The target was a STAS domain-containing protein from Streptomyces.

Target sequence: MPDFTVTAVHHLDGTVIAVTGELDIRTCPRVEEATAVLPVGNKTLHLDLSGVSFMDSMGLNLLLRLRNRIHGSGGHLVLAGVQAQPCAVLRLTEAHALFDITCTTDGLIGSAH

Starting minibinder sequence: SPPVTLESVLYRIRFLLLLLSLFKYFGGNLPKEVIKIEEEFIKSKPRTKEEVQKYIDKLNEVKEELNQ

Predicted complex (target, then binder):
């Protein structure tokens, strides 16, 4: 059974949500649920993706929806620890230009092993 | 080159969908011809429907050749 975890830590000035596993149609709803209950007044959501080895278009759509919701309420979304494959997805679509992001590597989807 | 817009991201997602389907079909080992097209796509930064469709067509041509 593949492990997928979502954990949240709330601070006075923001929230850190750490995700481990793959972001696809099976798992994105769990991240969406974890972010839906964010306390009123949080200004920054740090999404720690250092445990995410794979992301498809459902994962990308999740990130775009999160960005729209967080920015629409006056907050800020930061993507941290982005691994090679998810970084390649973001770069290929140029969606990385829409996020405050840190990638751990640069690479192609075709050569991400 | 034109600025990044949501519309341009949505067109590029069409290329992403096809590329990921090939990635799964080949068990995570894309043929060199497909990787070359991915490299060209990233370097050329297609952002219009027509520009992105050109690269989608290239992937489909390679997909047909590999199925022969």
């Amino acid at each position: 059974m593949p492990d997928f975890t979502v954990t949240a830590v709330h601070h006075l000035d923001g929230t850190v949500i750490a995700v481990t596993g793959e972001l696809d149609i099976r798992t994105c709803p769990r991240v969406e649920e974890a972010t839906a209950v964010l306390p009123v007044g949080n200004k920054t959501l740090h999404l720690d993706l250092s445990g995410v080895s794979f992301m498809d278009s459902m994962g990308l759509n999740l990130l775009l929806r999160l960005r729209n919701r967080i920015h629409g309420s006056g907050g800020h979304l930061v993507l941290a620890g982005v691994q090679a494959q998810p970084c390649a997805v973001l770069r290929l679509t140029e969606a990385h230009a829409l996020f405050d992001i840190t990638c751990t590597t640069d690479g192609l989807i075709g050569s991400a092993h | 080159s034109p600025p990044v817009t949501l519309e341009s991201v949505l067109y590029r997602i069409r290329f992403l969908l096809l590329l990921l389907s090939l990635f799964k079909y080949f068990g995570g080992n894309l043929p060199k011809e497909v990787i070359k097209i991915e490299e060209e796509f990233i370097k050329s930064k297609p952002r219009t429907k027509e520009e992105v469709q050109k690269y989608i067509d290239k992937l489909n041509e390679v997909k047909e050749e590999l199925n022969q």

All structures and effects on binding described here came from computation rather than experiment.

## Round 1: Lys45Tyr

The first edit, Lys45Tyr, replaced a binder loop residue that only grazed the target's Glu94. It was predicted to impair binding severely and was dropped. No reliable binding pose emerged. Losing a positive charge near Glu94 or adding a bulky ring may have been responsible.

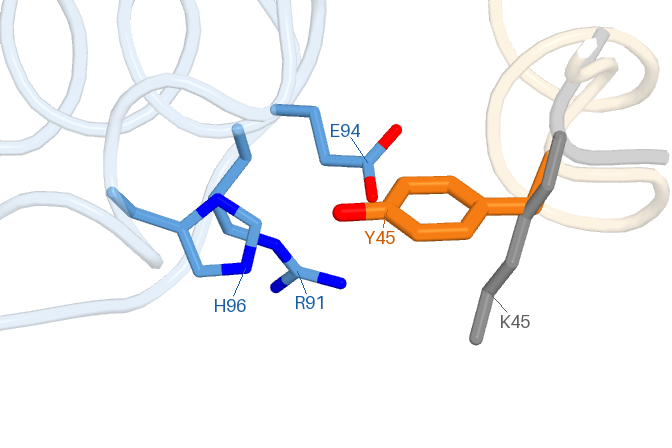
Lys45Tyr is shown near Arg91, Glu94 and His96, with the old side chain gray, the new one orange and target residues blue. In every panel, a dashed line is a polar contact in that particular model; the text follows the consensus of the predictions, so the two can differ.

## Round 2: Leu30Pro

Leu30, in a binder loop, rested against the target's Gly110. The Leu30Pro variant was expected to be a weaker binder and was set aside. Its placement was uncertain, but proline's shorter reach and restricted backbone could have disturbed this contact.

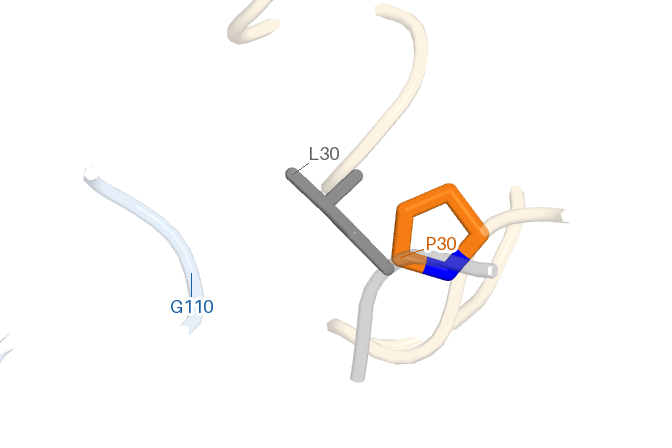
Leu30Pro is shown beside the target's Gly110.

## Round 3: Glu38Tyr

In the binder's second helix, Glu38 lay against the target's Leu108 and Ile109 and hydrogen-bonded to the backbone of Ile109 and Gly110. Glu38Tyr was computed to be highly unfavorable and was rejected. The complex could not be modelled with confidence. A carboxylate suits exposed backbone NH groups, and tyrosine probably could not reproduce that fit.

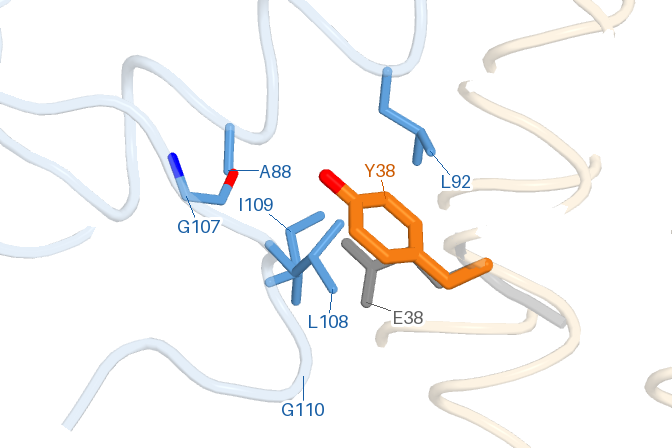
Glu38Tyr, laid onto the earlier design's pose, is shown with the target's Leu92 and Gly107 to Gly110.

## Round 4: Glu61Lys

Glu61Lys reversed a charge in the binder's third helix, at a position with no persistent target contact. The edit was predicted to improve binding, giving a new best design so far. Lys61 also stayed clear of the target, but the binder's Leu6, Val9 and Leu16 gained contacts with the target's Leu64, Leu98 and Ser57, respectively. Any benefit was presumably indirect, perhaps through overall charge or helix positioning.

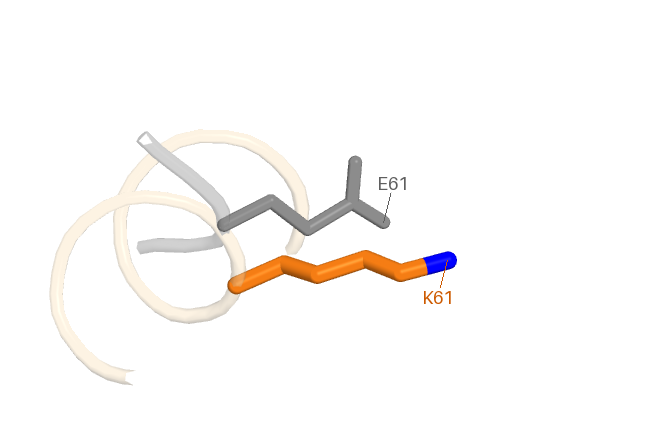
Glu61Lys is shown with no target residue close enough to draw.

## Round 5: Ile35Tyr/Glu38Tyr/Glu39Arg

Ile35Tyr/Glu38Tyr/Glu39Arg altered the second helix, where Ile35 met the target's Gly110, Glu38 held the backbone of the same loop, and Glu39 touched Leu108. The combination was predicted to destabilize the complex greatly, so Glu61Lys remained the only retained edit. No dependable pose was found. Glu38Tyr had been damaging alone and could account for this, leaving the other two edits unjudged.

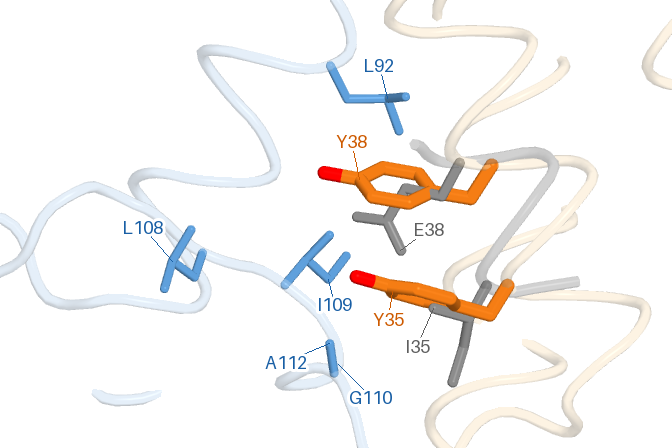
Glu38Tyr and Ile35Tyr are shown near the target's Leu92, Leu108, Ile109 and Gly110.

## Round 6: Arg12Thr/Leu20His/Phe23Val

Arg12Thr/Leu20His/Phe23Val changed the binder's first helix. Arg12 had contacted the target's Thr93, formed a salt bridge with Glu94 and hydrogen-bonded to the backbone of Leu92 and Thr93. Leu20 touched Asp56 and Ile109, while Phe23 brushed Ile109. This variant was expected to be a far weaker binder and was discarded. It had no well-defined pose. Loss of arginine's polar network or of nonpolar cover over Ile109 could each have contributed.

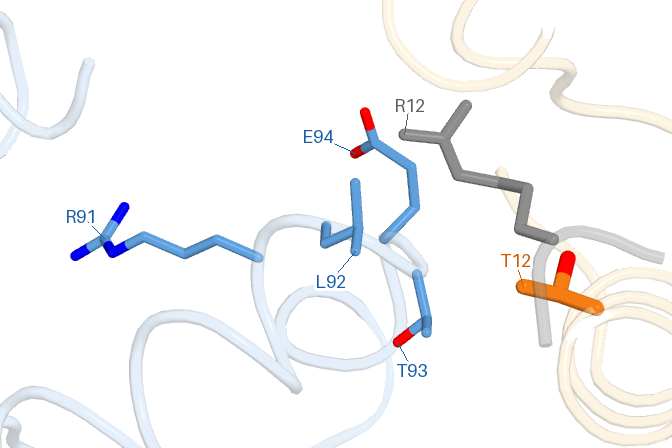
Arg12Thr is shown with the target's Arg91, Leu92, Thr93 and Glu94.

## Round 7: Ile13Tyr

Ile13, in the first helix, sat against the target's Leu60 and Thr93. Ile13Tyr was predicted to impair binding sharply and was not kept. Although the resulting arrangement was uncertain, a long ring with a polar tip was probably too large for the space between these target helices.

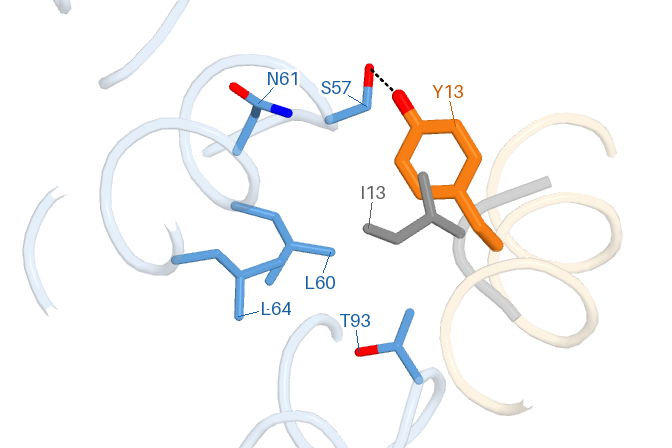
Ile13Tyr is shown among the target's Ser57, Leu60, Asn61, Leu64 and Thr93.

## Round 8: Arg12Ile/Leu16Phe/Glu38Asp

Arg12Ile/Leu16Phe/Glu38Asp replaced both binder residues that hydrogen-bonded to target backbone, along with Leu16, which nestled among the target's Ser57, Val89, Leu92 and Thr93. Together the edits were computed to be very unfavorable, and none was retained. No convincing pose resulted. Isoleucine cannot make arginine's side-chain bonds, phenylalanine adds bulk, and aspartate reaches less far than glutamate, but these possible causes could not be separated.

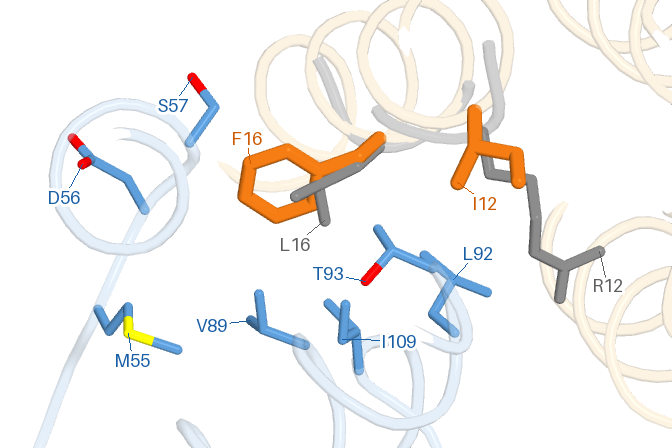
Leu16Phe and Arg12Ile, laid onto the earlier design's pose, are shown near the target's Ser57, Val89, Leu92 and Thr93.

## Round 9: Lys45Arg

Lys45Arg returned to the binder loop residue at the fringe of the target's Glu94. Binding was predicted to be essentially unchanged, and lysine stayed. Arginine touched Glu94 just as lightly, while the binder's Ile13 lost contact with the target's Thr93. Given the tyrosine result, this position seemed to suit a flexible, positive side chain.

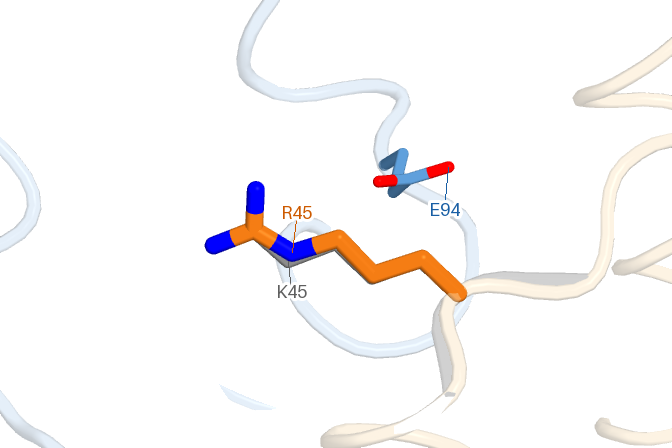
Lys45Arg is shown beside the target's Glu94.

## Round 10: Leu6Lys

Early in the first helix, the binder's Leu6 leaned on the target's Leu64. Leu6Lys was predicted to destabilize the complex markedly and was abandoned. The binder could not be placed reliably, possibly because a charged group now faced a hydrophobic patch.

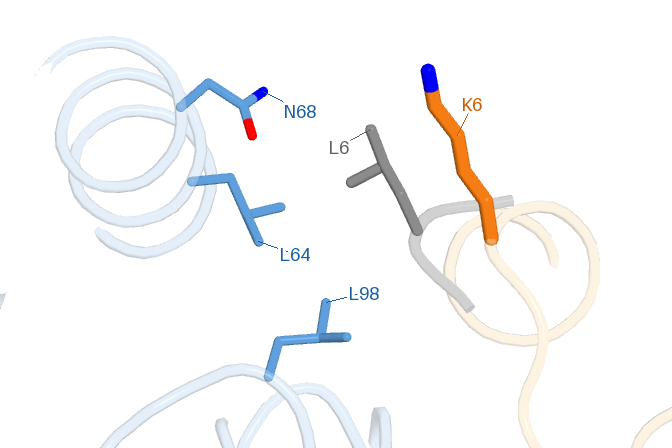
Leu6Lys is shown near the target's Leu64, Asn68 and Leu98.

## Round 11: Ile42Lys

Ile42, in the second helix, made nonpolar contacts with the target's Leu92 and Leu108. Ile42Lys was computed to be favorable and joined Glu61Lys in the best design so far. Lys42 reached the target's Asp106, forming a salt bridge, and hydrogen-bonded to the backbone of Asp106 and Gly107. The binder's Leu16 meanwhile lost contact with Leu92. In this background, the new polar bonds may have outweighed the lost packing.

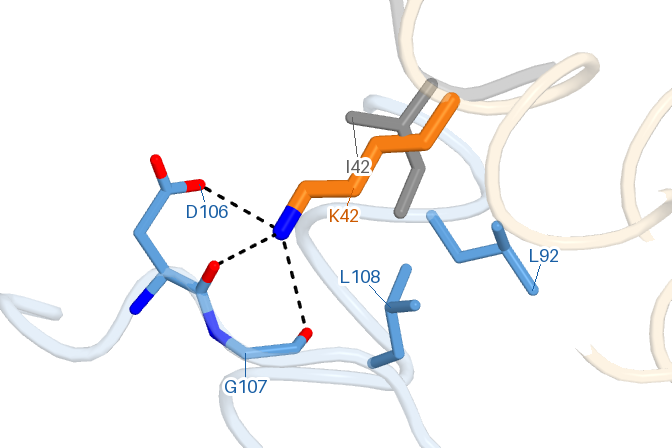
Ile42Lys is shown with the target's Leu92, Asp106, Gly107 and Leu108.

## Round 12: Leu10Gln/Leu17Asp/Ser21Lys

Leu10Gln/Leu17Asp/Ser21Lys affected the edge of the first helix. Leu10 skimmed the target's Asn61 and Leu64, Leu17 scarcely reached Ser57, and Ser21 had no lasting contact. The variant was expected to be a much stronger binder, and all three edits were carried forward. Asp17 hydrogen-bonded to Ser57, and the binder's Leu16 regained the target's Leu92. Gln10 remained marginal and Lys21 made no steady contact. Polar residues plausibly suited this partly exposed rim better than leucines, though no edit could be credited individually.

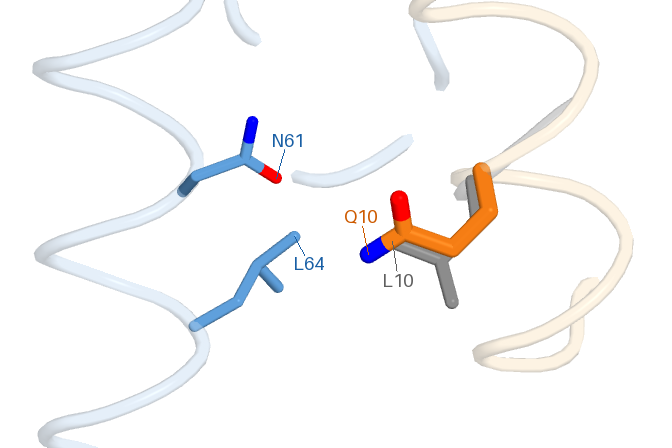
Leu10Gln is shown beside the target's Asn61 and Leu64.

## Round 13: Asp17Ser

Asp17Ser exchanged the binder's new hydrogen-bond partner for the target's Ser57. The edit was computed to be roughly neutral, so aspartate was retained. Serine also bonded to Ser57, suggesting that a small polar group sufficed and the negative charge was dispensable.

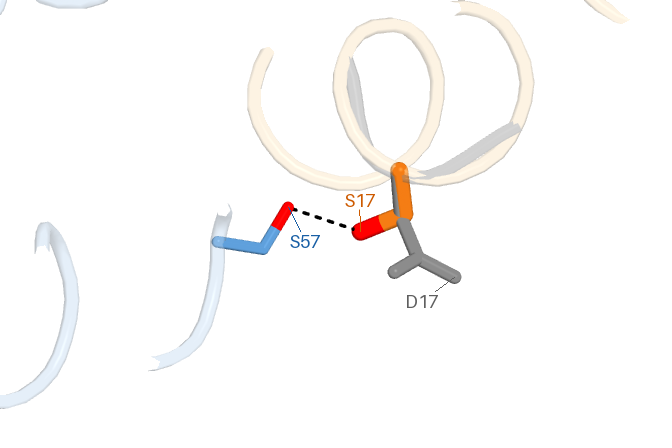
Asp17Ser is shown beside the target's Ser57.

## Round 14: Glu38Phe

Glu38Phe again replaced the binder glutamate that gripped the target's Leu108 to Gly110 stretch. It was predicted to impair binding heavily and was rejected. Phe38 met the target's Leu92 instead, and the backbone hydrogen bonds disappeared. The binder's Phe15, Leu19 and Leu30 also lost their contacts with Leu92, Ile109 and Gly110, respectively. Together with the tyrosine result, this suggested that glutamate held the target loop in place for neighboring binder residues.

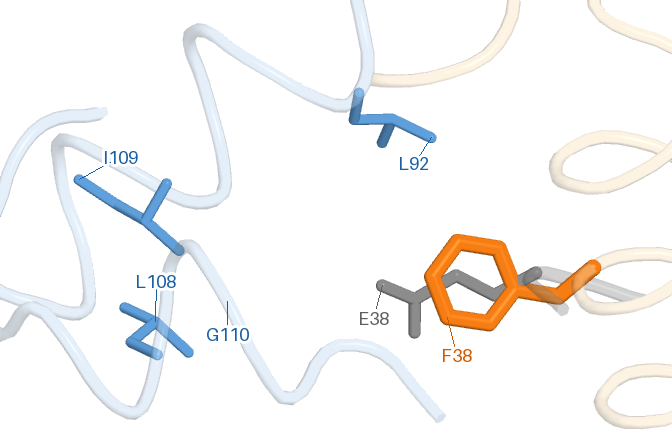
Glu38Phe is shown with the target's Leu92, Leu108, Ile109 and Gly110.

## Round 15: Leu16Phe/Lys42His/Lys45Glu

Leu16Phe/Lys42His/Lys45Glu changed the binder leucine lying among the target's Ser57, Val89, Leu92 and Thr93, the lysine bonded to Asp106 and Gly107, and the lysine near Glu94. A large destabilization of the complex was predicted, and the edits were dropped. Phe16 added a contact with the target's Asp56, His42 traded its position's polar bonds for contact with Leu92, and Glu45 put a like charge beside Glu94. The binder's Val4 and Val9 gained contacts, but Leu19, Leu30 and Glu38 lost some along the target's Leu108 to Gly110 stretch. Repulsion and a loosened loop were both plausible causes.

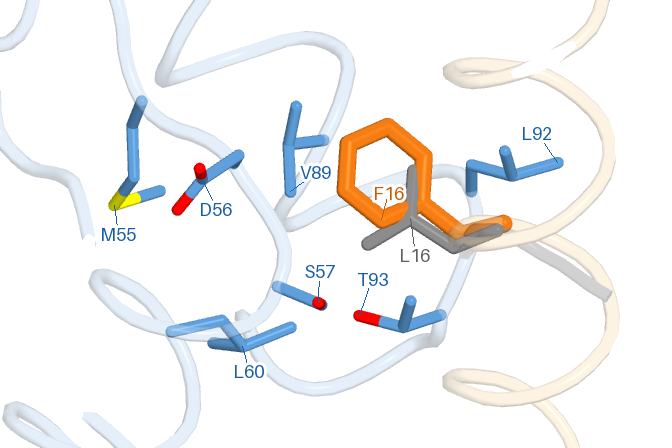
Leu16Phe is shown near the target's Asp56, Ser57, Val89, Leu92 and Thr93.

## Round 16: Lys42Val

Lys42Val removed the binder side chain that paired with the target's Asp106 and bonded to the Gly107 backbone. The variant was expected to bind about equally well, and lysine was kept. Val42 touched Leu92 and Leu108, as isoleucine had. The binder's Gln10 gained a hydrogen bond to the target's Asn61 and Glu38 reached Leu92, while Val9 and Ile13 lost Leu98 and Thr93, respectively. The salt bridge thus appeared optional, and the contacts did not explain why valine matched lysine when isoleucine had not.

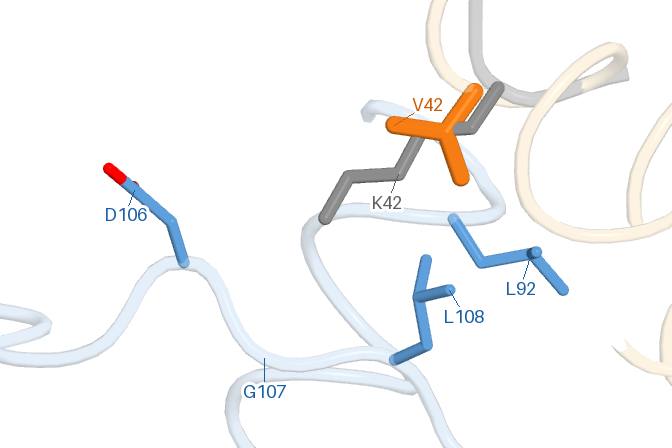
Lys42Val is shown with the target's Leu92, Asp106, Gly107 and Leu108.

## Round 17: Gln10Glu/Leu16Ile/Asp17Ser

Gln10Glu/Leu16Ile/Asp17Ser altered the binder's light contact with the target's Asn61 and Leu64, its central leucine, and its hydrogen bond to Ser57. The set was computed to be strongly unfavorable and was not adopted. Glu10 made no steady contact, Ile16 kept Leu92 and Thr93 but lost Ser57 and Val89, and Ser17 only grazed Ser57. The binder's Phe15 lost Leu92 and Lys42 lost its bond to Gly107, although Glu38 and Lys42 gained packing contacts. Since Asp17Ser alone had been neutral, suspicion fell on isoleucine's different branching, the new charge at position 10, or the combination.

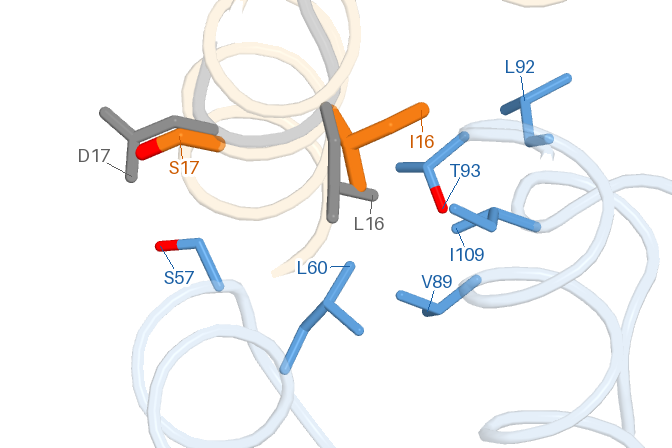
Leu16Ile and Asp17Ser are shown near the target's Ser57, Val89, Leu92 and Thr93.

## What the predictions favored

The best design overall came from round 12 and carried Leu10Gln/Leu17Asp/Ser21Lys/Ile42Lys/Glu61Lys. It was expected to be a far stronger binder than the starting design, and its interface was modelled with confidence.

Final sequence: SPPVTLESVQYRIRFLDLLLKLFKYFGGNLPKEVIKIEEEFKKSKPRTKEEVQKYIDKLNKVKEELNQ

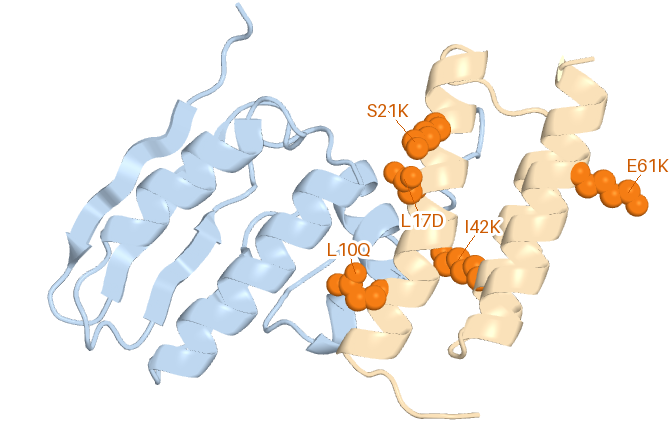
The final complex is shown with the target pale blue, the binder pale orange and the side chains that differ from the start as orange spheres.

The predictions favored aliphatic residues along the binder's first helix: Leu6 against the target's Leu64, Ile13 against Leu60 and Thr93, and Leu16 against Val89 and Leu92. Two polar anchors accompanied them, Glu38 on the backbone of the target's Ile109 and Gly110, and Arg12 at Leu92 to Glu94. The evidence for Arg12 and Leu16 came only from combined edits.

At the binder's rim, the models favored polar residues, with aspartate or serine at 17 facing the target's Ser57. They accepted lysine or valine at 42 and lysine or arginine at 45, and preferred lysine to glutamate at the distant position 61. They argued against aromatic rings at 13 or 38, tyrosine at 45, lysine at 6, proline at 30 and, less certainly, a negative charge beside the target's Glu94.